# Nanobody variants against a RelE/ParE family toxin

The target was a type II toxin-antitoxin system RelE/ParE family toxin from Hyphomicrobiales.

Target sequence: MECRIVFHAKAEAELEQLYEDIAERASPAVAWNFVVGIRDHCLGLSTFPQRGTERVEIMPGLRIIGYRRAVSIVFAVDGERVLILGIFYAGRNITPELLEERL

Starting nanobody, numbered sequentially along the chain: DVQLVESGGGLVQPGGSLRLSCAASGFLRNLQAMGWFRQAPGKEREFIGAIRLEDGETYYAISERGRFTISRDNSKNTLYLQMNSLRPEDTAVYYCAAAQLGLGMARRPQFMDYWGQGTLVTVSS

All structures and outcomes were computed predictions, and none was measured in a laboratory.

## CDR3 and CDR2 along the target's helices and strands

Round 1 tested F111D in the binder's CDR3, where the phenylalanine had rested against target Y19 and W32. The replacement was judged a large loss for predicted binding. No reliable pose was obtained, probably because a charged carboxylate suited this aromatic surface poorly.

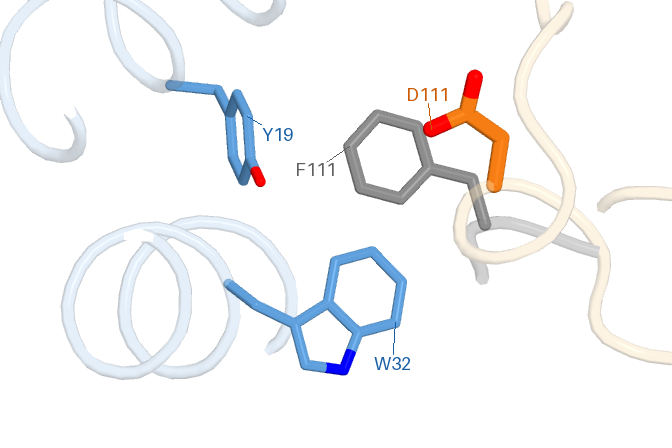
F111D, laid onto the earlier design's pose, with the old side chain in gray, the new one in orange and target Y19 and W32 in blue. In every panel, a dashed line is a polar contact in that particular model; the text counts only contacts that most of the models share.

Round 2 made the replacement Q100Y at a binder glutamine that touched target L43. When it was introduced into the working design, modelled binding improved, and it was kept. The tyrosine contacted both target R39 and L43, while binder N30 and L101 gained packing against target I5 and V35, respectively. The broad ring likely covered the leucine and the arginine's aliphatic stem better than glutamine could.

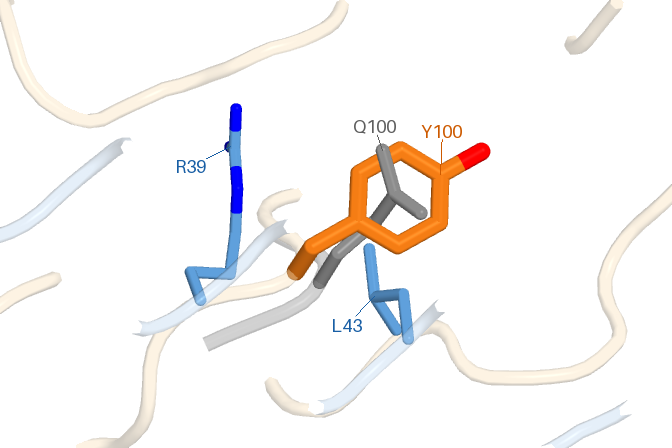
Q100Y with target R39 and L43.

Round 3 tested R52Y in CDR2, where the arginine formed a salt bridge with target E12. The computed verdict on binding was unfavorable. The tyrosine hydrogen-bonded to the backbone of target F7, and several CDR3 contacts shifted, but these changes apparently did not make up for the lost charge pair.

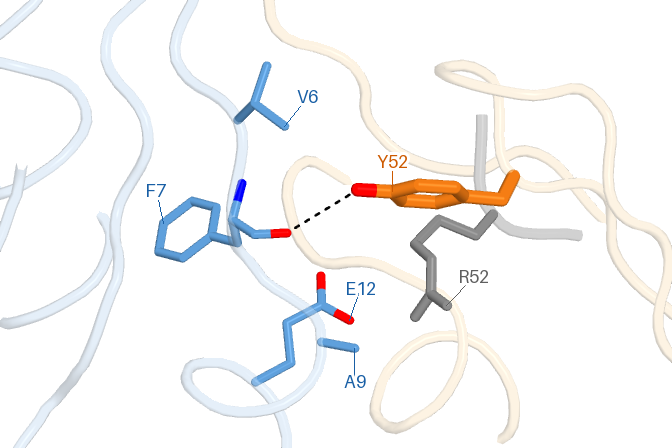
R52Y with target V6, F7, A9 and E12.

Round 4 combined E54M and Y100E. Binder E54 had paired with target R4 and R81 and touched V6, while binder Y100 lay against target R39 and L43. With these replacements, the predicted interaction was undermined. The methionine kept only the V6 contact, the new glutamate scarcely reached the target, and binder N30 lost its hold on target I5. Lost salt bridges and lost ring packing were both plausible causes.

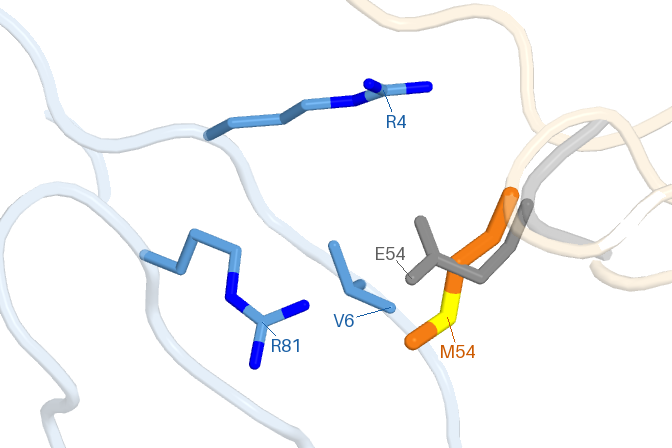
E54M with target R4, V6 and R81.

Round 5 tested D113Q at a CDR3 aspartate that was salt-bridged to target R39. With glutamine there, affinity was expected to decrease sharply. The variant could not be placed with confidence, suggesting that a neutral amide was a poor substitute for the negative charge.

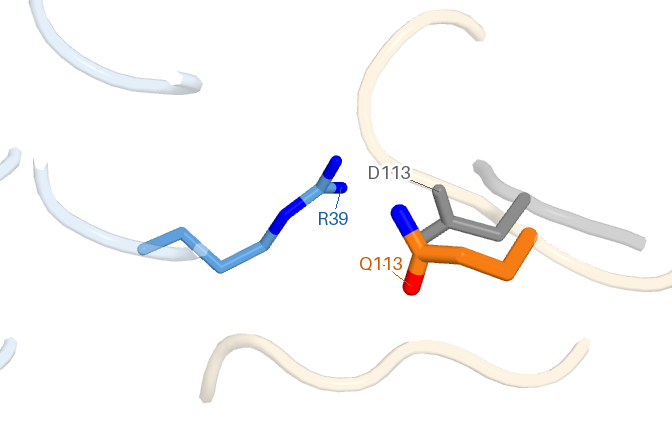
D113Q with target R39.

## Around target E12, Y19 and W32

Round 6 paired M105L with F111V. Binder M105 had contacted target E16 and Y19, and binder F111 had contacted target Y19 and W32. The pair counted as a gain for predicted binding, and both entered the working design. The leucine added target L15 to the methionine's contacts, whereas the valine retained only W32. Binder L101 left target V35, and binder L103 lost a backbone hydrogen bond to target E12. Branched hydrophobic side chains may have fitted the helices more snugly, although neither replacement was tested alone.

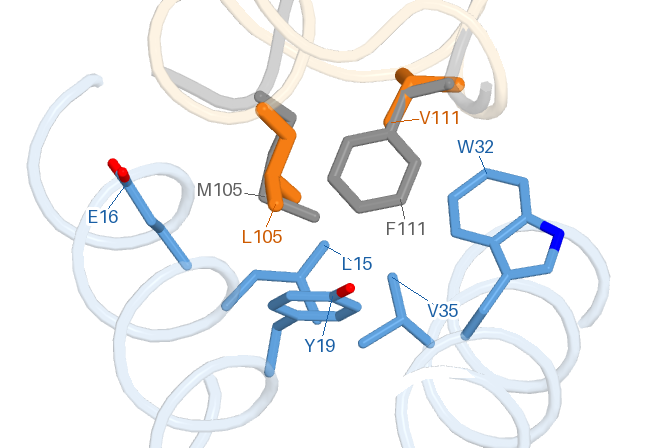
M105L and F111V with target L15, E16, Y19, W32 and V35.

Round 7 tested R52G, removing a binder side chain that touched target A9 and paired with E12. On its introduction into the working design, modelled binding declined steeply. No dependable pose emerged. Glycine offered neither charge nor packing and may also have loosened CDR2.

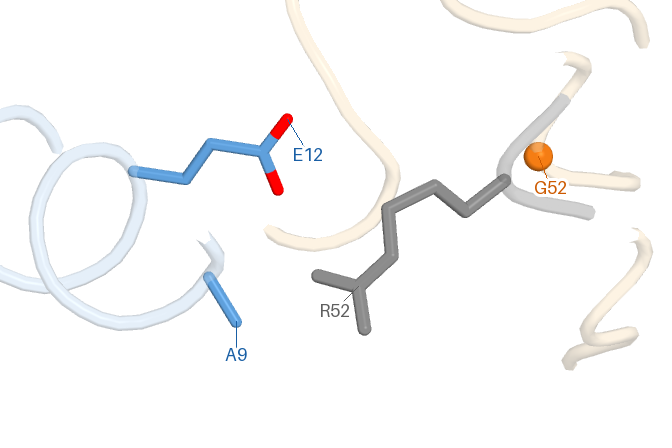
R52G with target A9 and E12.

Round 8 made the replacement R108Y in CDR3, where the arginine lay against target Y19 and formed a salt bridge with E20. Here the predicted verdict was neutral, and the arginine stayed. The tyrosine kept the Y19 contact without the salt bridge, which therefore seemed dispensable. Elsewhere, binder L103 regained its backbone bond to target E12, and binder L101 lost contact with target W32.

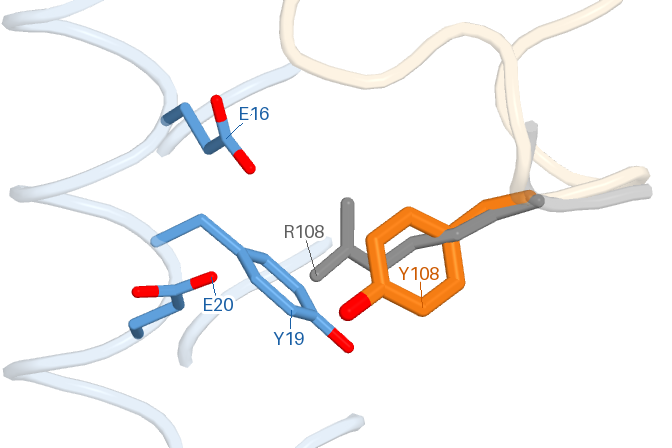
R108Y with target E16, Y19 and E20.

Round 9 tested L103G at a CDR3 leucine that only grazed target E12. Owing to this replacement, the computed interaction was greatly reinforced, and the glycine was carried forward. It too made little contact, but binder R52 gained a hydrogen bond to the backbone of target F7, and binder L101 reached target L15. Local contacts did not explain the gain, though glycine may have allowed a loop shape that seated other residues better.

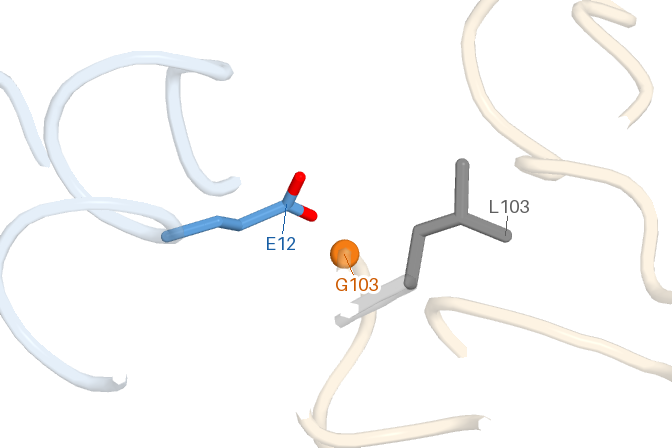
L103G with target E12.

## The helical face from target E12 to L43

Round 10 tested the reversion Y100Q at the binder tyrosine that covered target R39 and L43. With glutamine restored, affinity was expected to fall. Only the L43 contact remained, supporting the inference from round 2 that the ring's reach to R39 mattered.

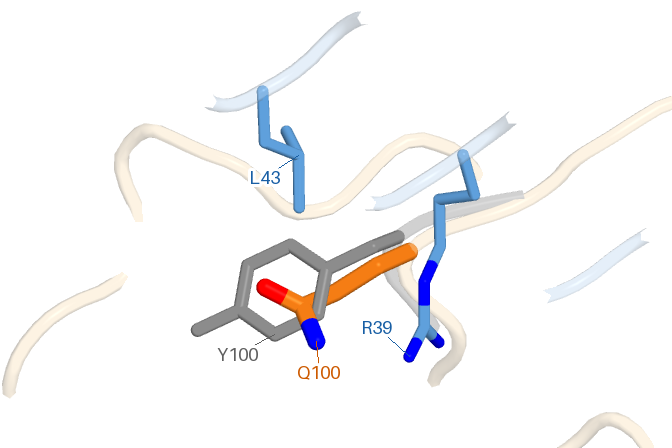
Y100Q with target R39 and L43.

Round 11 combined L105F and R108Y. Binder L105 had sat against target L15, E16 and Y19, while binder R108 by then touched only Y19. Together, the replacements amounted to a loss for predicted binding. The phenylalanine added target V35, but the tyrosine made no lasting contact, and binder L101 and Q110 lost target L15 and W32, respectively. Because R108Y had been neutral in an earlier working design, crowding by the phenylalanine was a plausible but unproven cause.

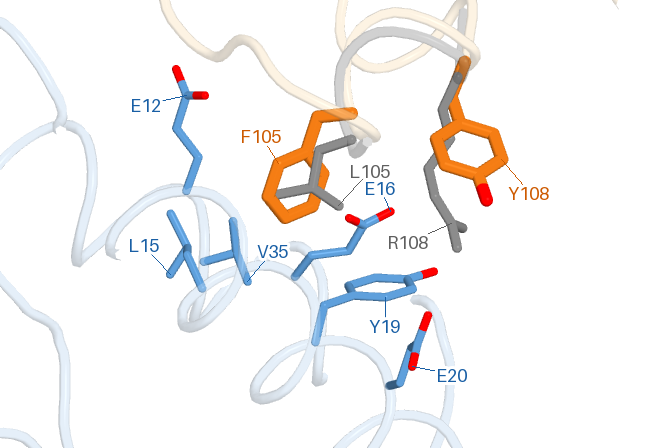
L105F and R108Y with target E12, L15, E16, Y19, E20 and V35.

Round 12 tested R52N at the binder arginine that engaged target A9, E12 and the F7 backbone. When asparagine was placed in the working design, modelled binding declined. The shorter side chain held no stable contact, although binder Q110 gained a hydrogen bond to target Y19. Like the tyrosine and glycine variants, this pointed to a need for arginine's length and charge.

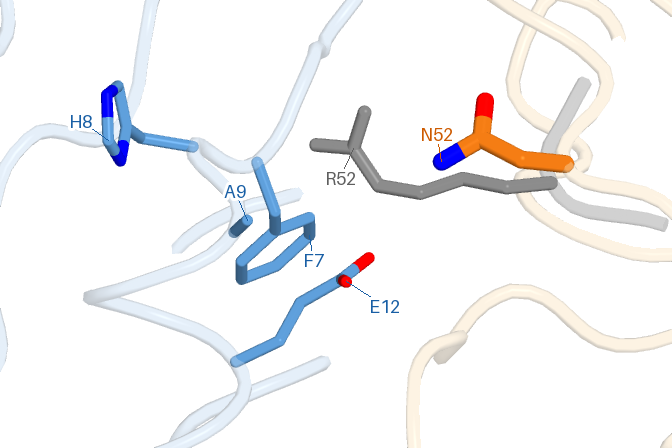
R52N with target F7, H8, A9 and E12.

Round 13 combined Y100R and D113T. Binder Y100 had covered target R39 and L43, and binder D113 had paired with the same arginine. For this pair, the computed verdict was strongly unfavorable. The new arginine kept the L43 contact but brought a like charge close to R39, which the threonine hardly reached. Binder Q32 also lost its bond to target F7, and binder L101 left target W32. Repulsion and the missing salt bridge may both have contributed.

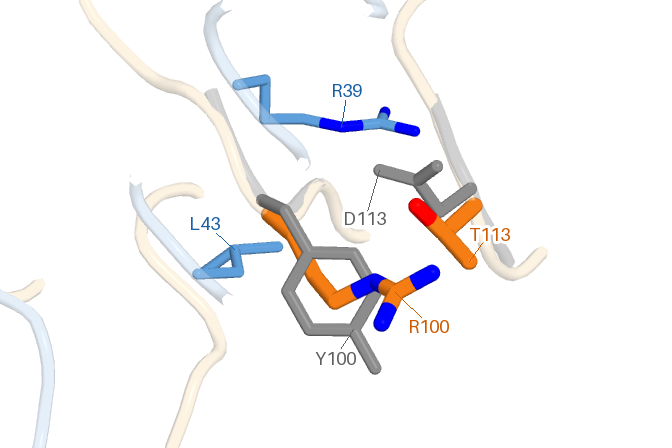
Y100R and D113T with target R39 and L43.

## The target's I5–F7 strand and hydrophobic patch

Round 14 paired N30S in CDR1 with V111S in CDR3. The asparagine had hydrogen-bonded to the backbone of target I5 and contacted I5 and L43, while the valine leaned on target W32. As a result of the pair, the predicted interaction was severely undermined. No trustworthy pose was found. Serine may have been too short at position 30, too polar at position 111, or both.

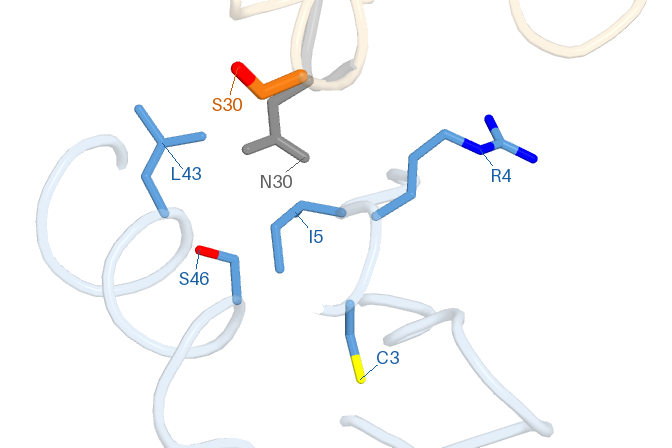
N30S, laid onto the earlier design's pose, with target C3, R4, I5, L43 and S46.

Round 15 tested Q32N at a CDR1 glutamine that hydrogen-bonded to the backbone of target I5 and F7 and rested against F7. With asparagine in its place, affinity was expected to drop greatly. The new residue merely brushed target I5, V6, F7 and E12. Binder G102 gained a backbone bond to target E12, while binder L101 lost target W32. Shortening the side chain by one methylene apparently left the amide unable to bond to the strand.

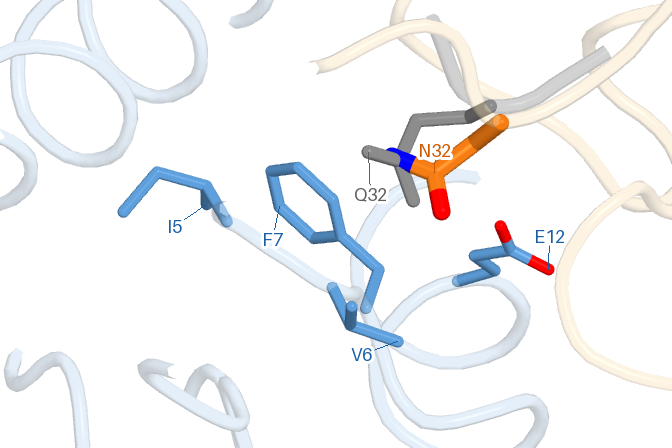
Q32N with target I5, V6, F7 and E12.

Round 16 made the replacement L101S in CDR3, where the leucine nestled among target L15, W32 and R39. It was assessed as a large loss for predicted binding. The complex could not be modelled confidently, probably because a small polar side chain left this largely hydrophobic site unfilled.

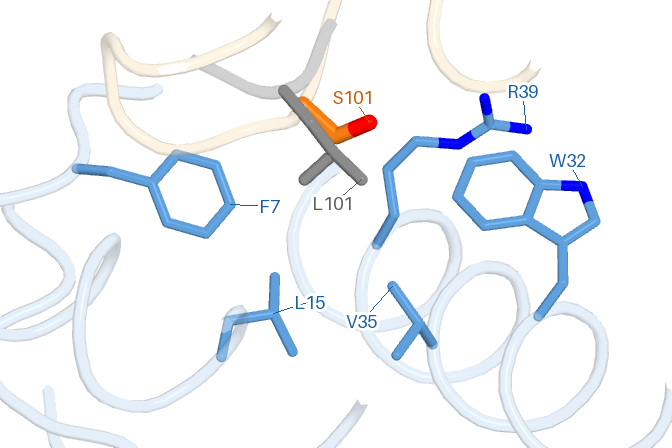
L101S, laid onto the earlier design's pose, with target F7, L15, W32, V35 and R39.

## The interface as a whole

The best design carried Q100Y, L103G, M105L and F111V. It was predicted to bind far better than the starting nanobody, and its interface was modelled with confidence.

Final sequence: DVQLVESGGGLVQPGGSLRLSCAASGFLRNLQAMGWFRQAPGKEREFIGAIRLEDGETYYAISERGRFTISRDNSKNTLYLQMNSLRPEDTAVYYCAAAYLGGGLARRPQVMDYWGQGTLVTVSS

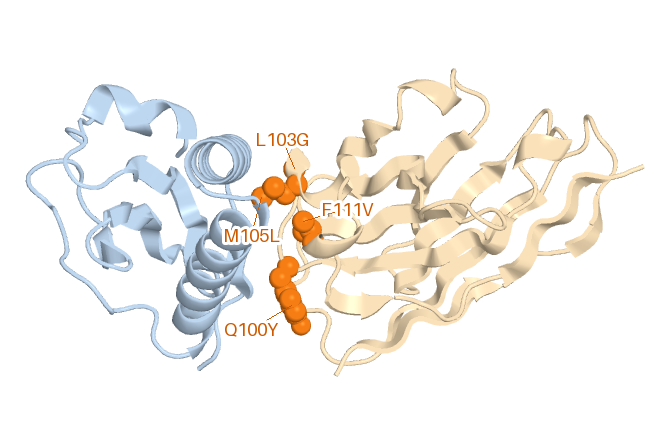
The final complex, with the target in pale blue, the binder in pale orange and the side chains that differ from the start as orange spheres.

Along the target's helices, the predictions favored a binder with an aromatic ring at position 100, leucine at 101 and glycine at 103. Leucine at 105 and valine at 111 were favored as a pair. Charge pairing appeared important for binder R52 opposite target E12 and binder D113 opposite target R39, whereas position 108 tolerated tyrosine as a single replacement.

At the strands, the predictions favored a glutamine at binder position 32, long enough to bond to the target's backbone. Binder N30 beside target I5 and binder E54 beside target R4 and R81 also seemed worth retaining, although each was changed only in combination.

The changes to avoid, according to the predictions, were shortening binder Q32, removing the charge at 52 or 113, and placing small polar or acidic residues at 101 or 111. Paired replacements also argued, less directly, against either charge at 100 and a bulky ring at 105.